# An antibody Fv against the endoribonuclease MazF3

Target, MazF3: MRPIHIAQLDKARPVLILTREVVRPHLTNVTVAPITTTVRGLATEVPVDAVNGLNQPSVVSCDNTQTIPVCDLGRQIGYLLASQEPALAEAIGNAFDLDWVVA

Starting Fv: VH: QVQLVQSGAEVKKPGASVKVSCKAFGYTFTGYKMHWVRQAPGQGLEWVGWIRALDGKTNYAQKFQGRVTMTRDTSISTAYMELSRLRSDDTAVYYCARWDREYRSFGIWGQGTMVTVSS VL: DIQMTQSPSSVSASVGDRVTIACRASESIDEFLNWYQQRPGKAPQLLIYAASNLHSGVPSRFSGSGSGTDFTLTINSLQPEDFATYYCQQVLSPVLTFGGGTKLEIK

The site centred on two stretches of the target, I6 to A12 and P69 to R75, with T28 and N55 nearby. Initially, VH faced mainly the second stretch, where VH K33 formed a salt bridge with target D72. VH R104 and VL F32, L92 and P94 met the first. Numbering is sequential along each chain. All structures and binding outcomes here were computed, not measured.

Each variant was compared with the reference, the best design up to that point, beginning with the starting Fv.

## The CDRs around target Q8 and C71

With VH R101E, VH R104N and VL A50D, predicted affinity fell sharply. In CDR-H3, R101 had lain against target C71 and hydrogen-bonded to the target L73 backbone, while R104 had bonded to target Q8 and touched target A12. VL A50 had only grazed target R75. The variant could not be placed reliably, so lost arginine contacts and added negative charge are only possible explanations.

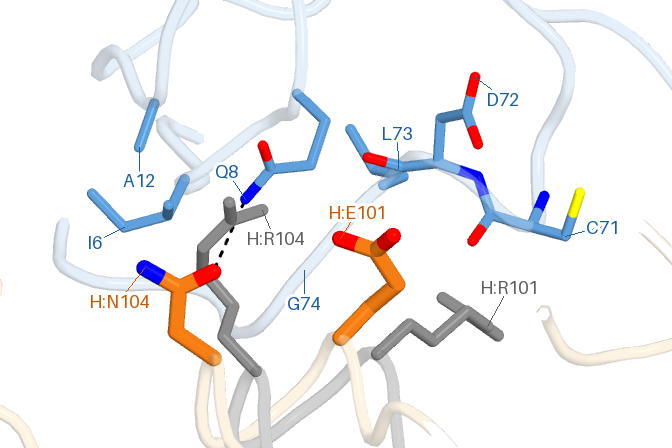
VH R101E and R104N near target Q8, A12, C71 and L73, with old side chains gray, new ones orange and target residues blue. The close-ups each come from a single predicted structure, whose polar contacts are dashed; the discussion ignores those that don't recur across predictions.

Pairing VH R52H with VL S93D raised predicted affinity, and this became the reference. In CDR-H2, histidine kept the arginine's contact with target C71 but gave up target P69. VL 93, in CDR-L3, only brushed target Q8 before and after. Elsewhere, VL E31 gained a hydrogen bond to target N55, which may have helped, though neither mutation can be credited alone.

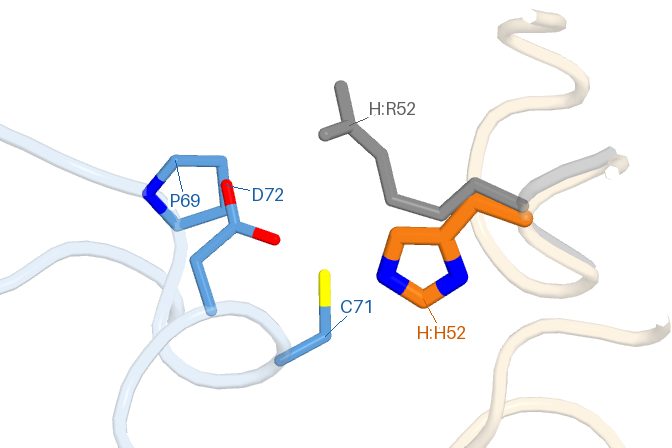
VH R52H beside target P69, C71 and D72.

VL P94T left predicted affinity essentially unchanged and was not kept. This CDR-L3 position traded contact with target D10 for target Q8. VL E27 gained a salt bridge to target K11 while VL E31 lost its bond to target N55, changes that may have offset each other.

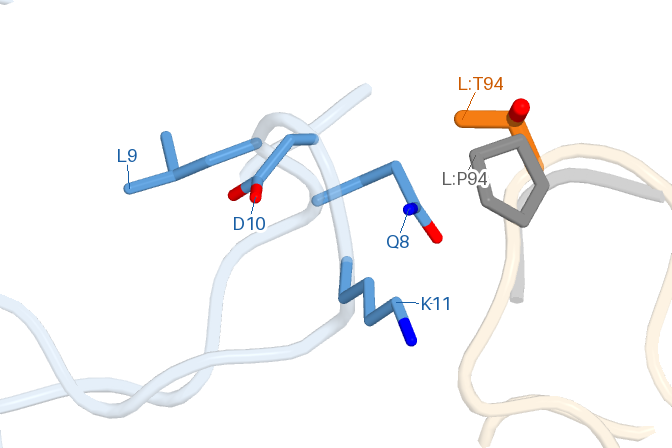
VL P94T beside target Q8 to K11.

When VH K57D, VH R104F and VL L92F were combined, predicted affinity rose, and all three were carried forward. Where the arginine had hydrogen-bonded to target Q8, VH F104 settled against target I6, A7, Q8, A12 and G74, a largely nonpolar patch whose small residues leave room for a flat ring. VL F92 preserved the leucine's contact with target K11 and its backbone hydrogen bond to target A12. VH 57 had no lasting contact either way.

VL D93 also gained a salt bridge to target K11, while the hydrogen bonds to target L73 and N55 disappeared. The ring at VH 104 seemed the likeliest contributor, but this variant did not isolate it.

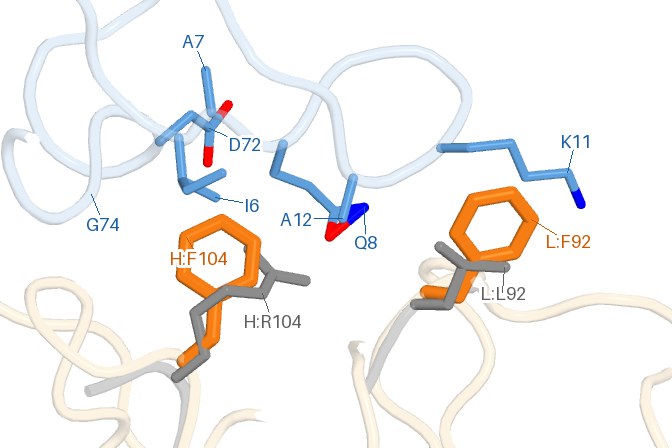
VH R104F and VL L92F with target I6, A7, Q8, K11, A12 and G74.

## CDR-H3 and CDR-L3 across the two stretches

VH F104L lowered predicted affinity, so phenylalanine stayed. Leucine reached target I6 and Q8 but not A7, A12 or G74. New hydrogen bonds from VH W99 to target Q8 and from VH R101 to the target V70 backbone did not compensate. Hydrophobicity alone was apparently insufficient without the breadth of the ring.

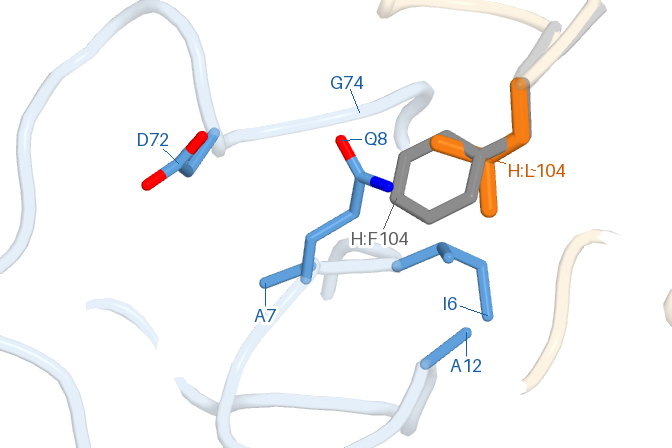
VH F104L against target I6, A7, Q8, A12 and G74.

On this reference, VL P94T made no appreciable difference to predicted affinity, and proline remained. The contact again moved from target D10 to Q8, suggesting that either small side chain could serve here.

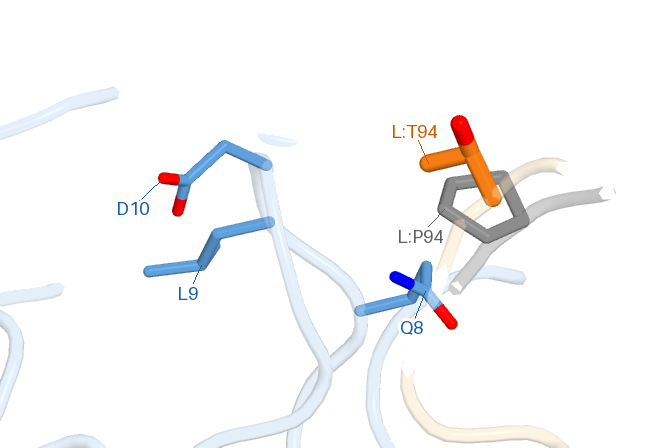
VL P94T beside target Q8, L9 and D10.

With VH R101P alone, predicted affinity rose, giving a new reference. The arginine had already lost its bond to target L73, and proline preserved the remaining contact with target C71. Packing was gained between VH K33 and target C71, VH L54 and target T28, and VL P94 and target Q8, although VH E102 lost a backbone hydrogen bond to target R75. Proline restricts the backbone and may have held CDR-H3 in a shape that seated the other loops better.

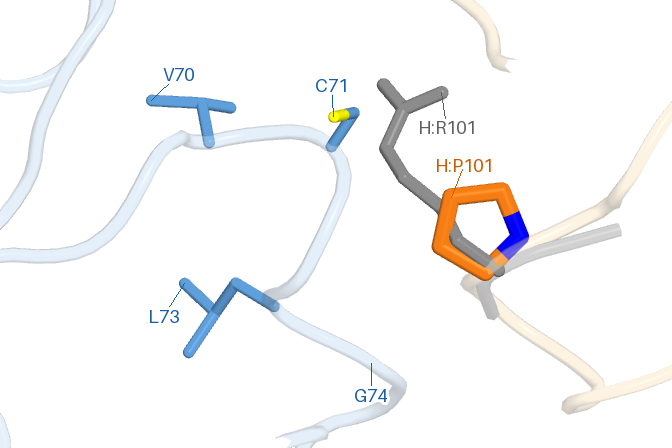
VH R101P near target V70, C71, L73 and G74.

VH S105Y together with VL F92Y brought a fall in predicted affinity, and neither was kept. VH 105 made no steady contact as either residue, and VL Y92 met target K11 and A12 as phenylalanine had. VH E102 and Y103 gained contacts with target R75, while VH F104 came away from target G74. A shift in CDR-H3 may have been the cost, but either mutation could have caused it.

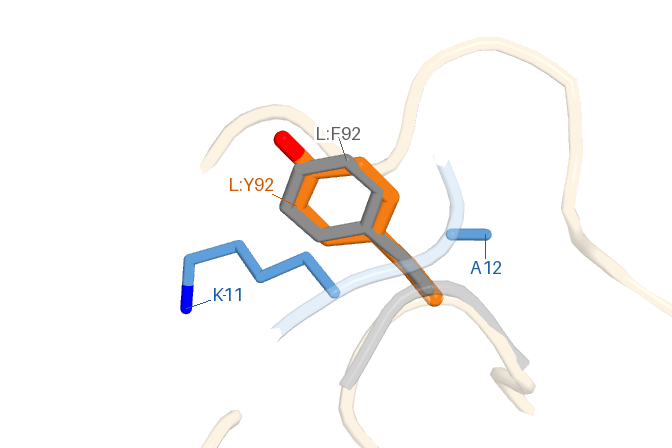
VL F92Y beside target K11 and A12.

## The surface around target I6 and A12

For VH L54K, VL F32M and VL D93N, predicted affinity fell, and the reference stood. Lysine barely reached target T28, against which leucine had rested. In CDR-L1, methionine retained the ring's contact with target A12 but lost target I6. VL 93 had no persistent contact in either design. Thinner nonpolar packing at two places plausibly explained the fall.

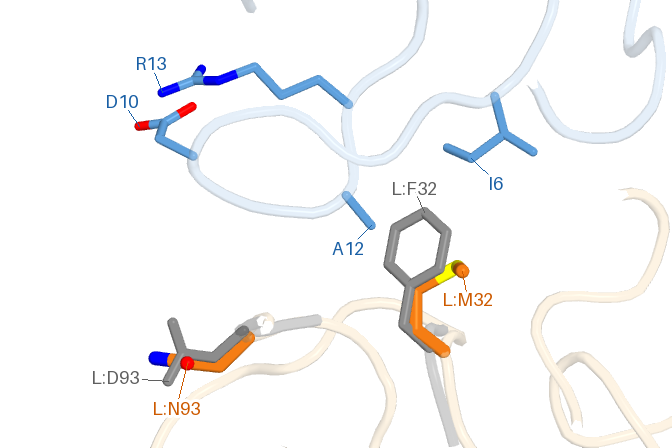
VL F32M and D93N with target I6, D10, A12 and R13.

Combining VH F104H, VL E31S and VL F32K sent predicted affinity down steeply, and the variant was dropped. Both phenylalanines had covered target I6 and A12, whereas VL E31 had only skimmed target N55. No dependable pose emerged, but a polar histidine and a charged lysine would be expected to suit that nonpolar surface poorly.

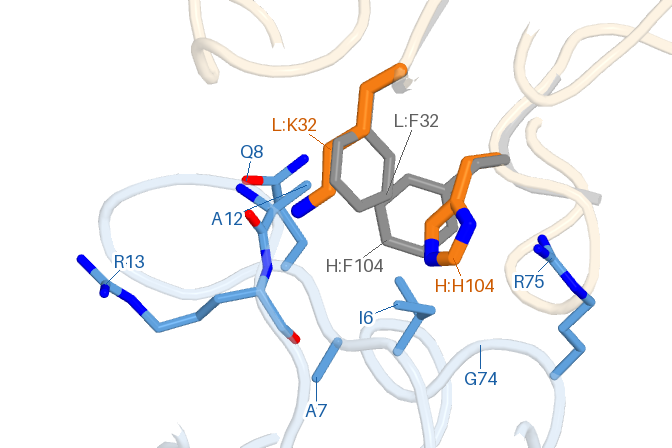
VH F104H and VL F32K, laid onto the reference pose, near target I6, Q8, A12 and G74.

VH F104Y by itself caused a large fall in predicted affinity and was discarded. Tyrosine kept most of the ring's contacts and added hydrogen bonds to target Q8 and to the backbone of target A7 and Q8. However, VH P101 lost target C71, and VL P94 lost target Q8. Accommodating the hydroxyl may have displaced these neighbours, and the new bonds may not have repaid the cost of stripping away its water.

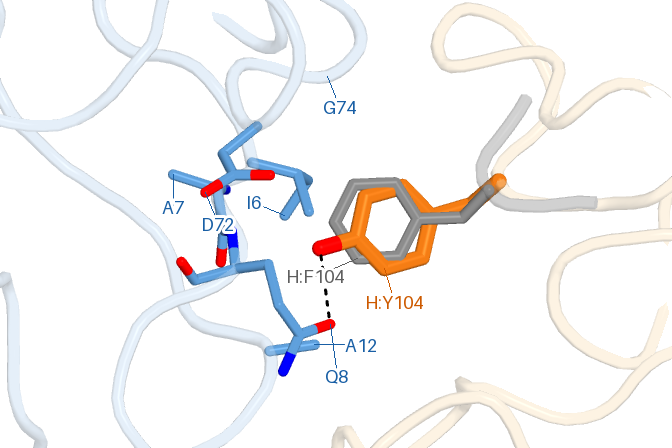
VH F104Y among target I6, A7, Q8, A12 and G74.

When VH F104Y was accompanied by VL E31N, predicted affinity again fell far below the reference, which was retained. Asparagine lost the marginal contact with target N55. Tyrosine touched every residue phenylalanine had and made its extra hydrogen bonds, and VH P101 gained a backbone bond to target R75. Yet VH P101 and VL P94 lost the same packing as before, reinforcing the inference that the hydroxyl disturbed the surrounding fit.

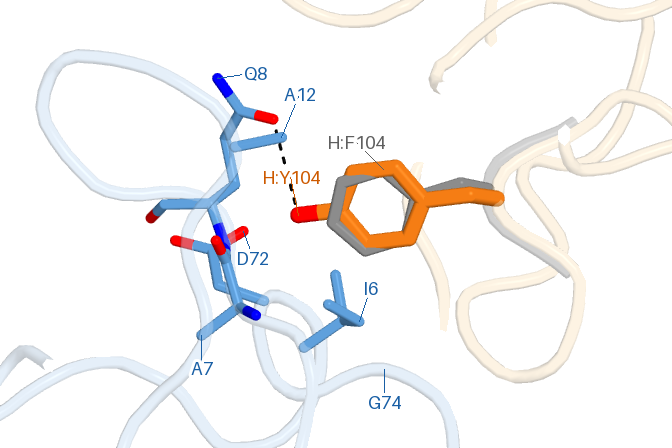
VH F104Y in the double mutant, with target I6, A7, Q8, A12 and G74.

## The flanks near target R75, C71 and D10

With VL Y49W and VL P94T, predicted affinity held roughly level, and neither was adopted. The framework tryptophan reached target R75, where tyrosine had made no steady contact. Threonine kept target Q8 but lost target D10, and VH F104 slipped off target G74, so gains and losses may have cancelled.

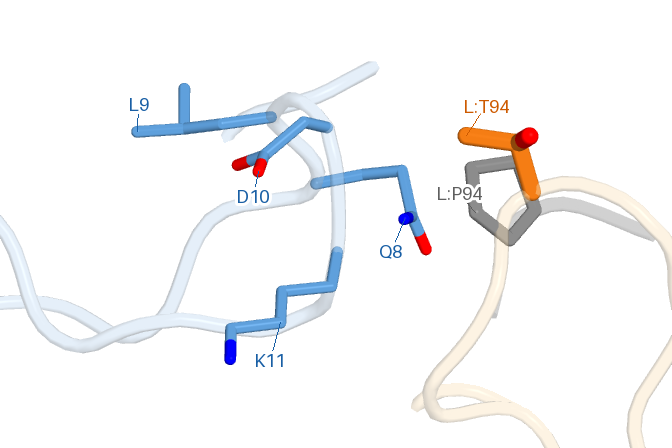
VL P94T alongside target Q8, L9, D10 and K11.

VH W99I reduced predicted affinity, so tryptophan stayed. It had scarcely touched target C71, and isoleucine made no stable contact, so direct contacts explained little. VH F104 lost target A12, while other VH residues gained contacts with target P69 and R75. The bulky tryptophan may have supported the shape of CDR-H3.

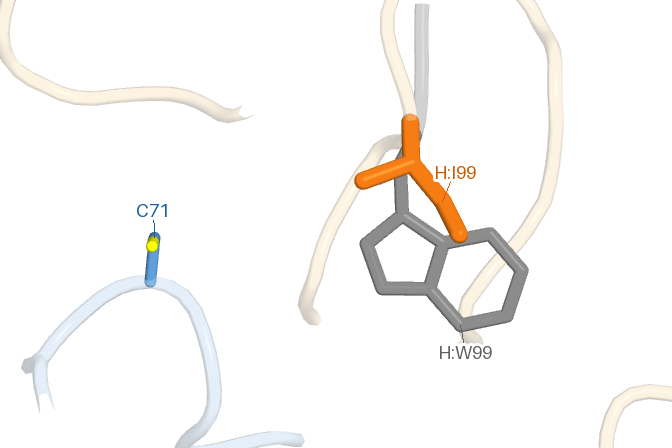
VH W99I near target C71.

After VL P94Y, predicted affinity fell, and proline was retained. Tyrosine still lay against target Q8 but replaced packing on target D10 with a backbone hydrogen bond. Since threonine had also given up that packing without penalty, the ring's bulk seemed the likelier problem.

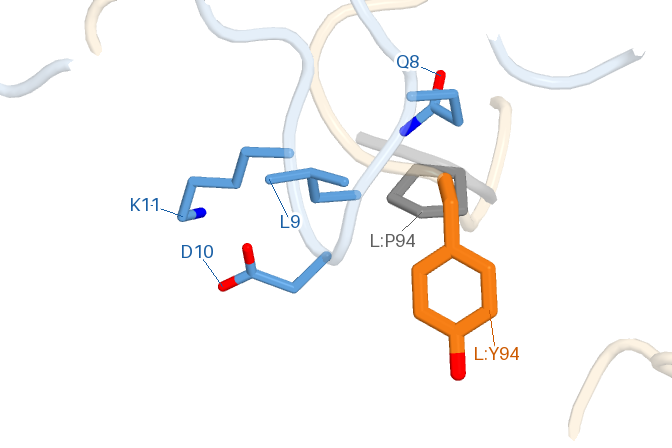
VL P94Y beside target Q8 to K11.

## The whole interface

The best design was the reference established by VH R101P, carrying VH R52H, K57D, R101P and R104F with VL L92F and S93D. Its predicted affinity was far above that of the starting Fv, and its interface was modelled with confidence.

Final Fv: VH: QVQLVQSGAEVKKPGASVKVSCKAFGYTFTGYKMHWVRQAPGQGLEWVGWIHALDGDTNYAQKFQGRVTMTRDTSISTAYMELSRLRSDDTAVYYCARWDPEYFSFGIWGQGTMVTVSS VL: DIQMTQSPSSVSASVGDRVTIACRASESIDEFLNWYQQRPGKAPQLLIYAASNLHSGVPSRFSGSGSGTDFTLTINSLQPEDFATYYCQQVFDPVLTFGGGTKLEIK

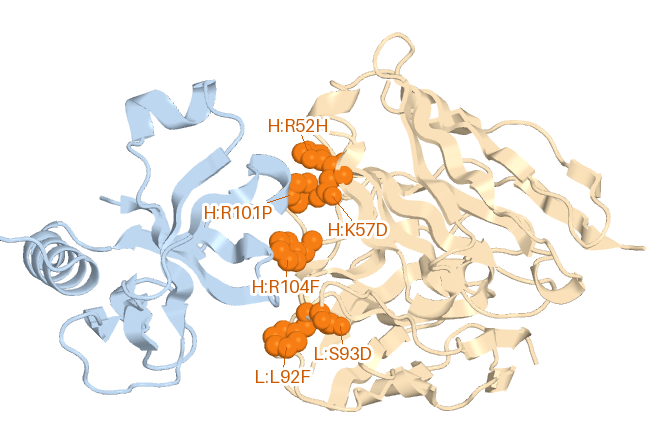
The final complex, with the target pale blue, the Fv pale orange and side chains that differ from the start as orange spheres.

The predictions favored phenylalanine at VH 104, spread across target I6, A7, Q8, A12 and G74, with VL F32 sharing that patch. Around target C71 they favored proline at VH 101, alongside VH H52 and the salt bridge from VH K33 to target D72, with tryptophan retained at VH 99. VH L54 covered target T28, and VH E102 lay against target R75. On the VL side, F92 rested on target K11 and bonded through its backbone to target A12, while position 94 suited a small residue, proline or threonine.

They disfavored leucine and especially tyrosine at VH 104, isoleucine at VH 99 and tyrosine at VL 94. Replacing VL F32 also fared poorly, though it was tried only in combinations. Overall, the predictions favored continuous nonpolar packing over extra hydrogen bonds gained at its expense.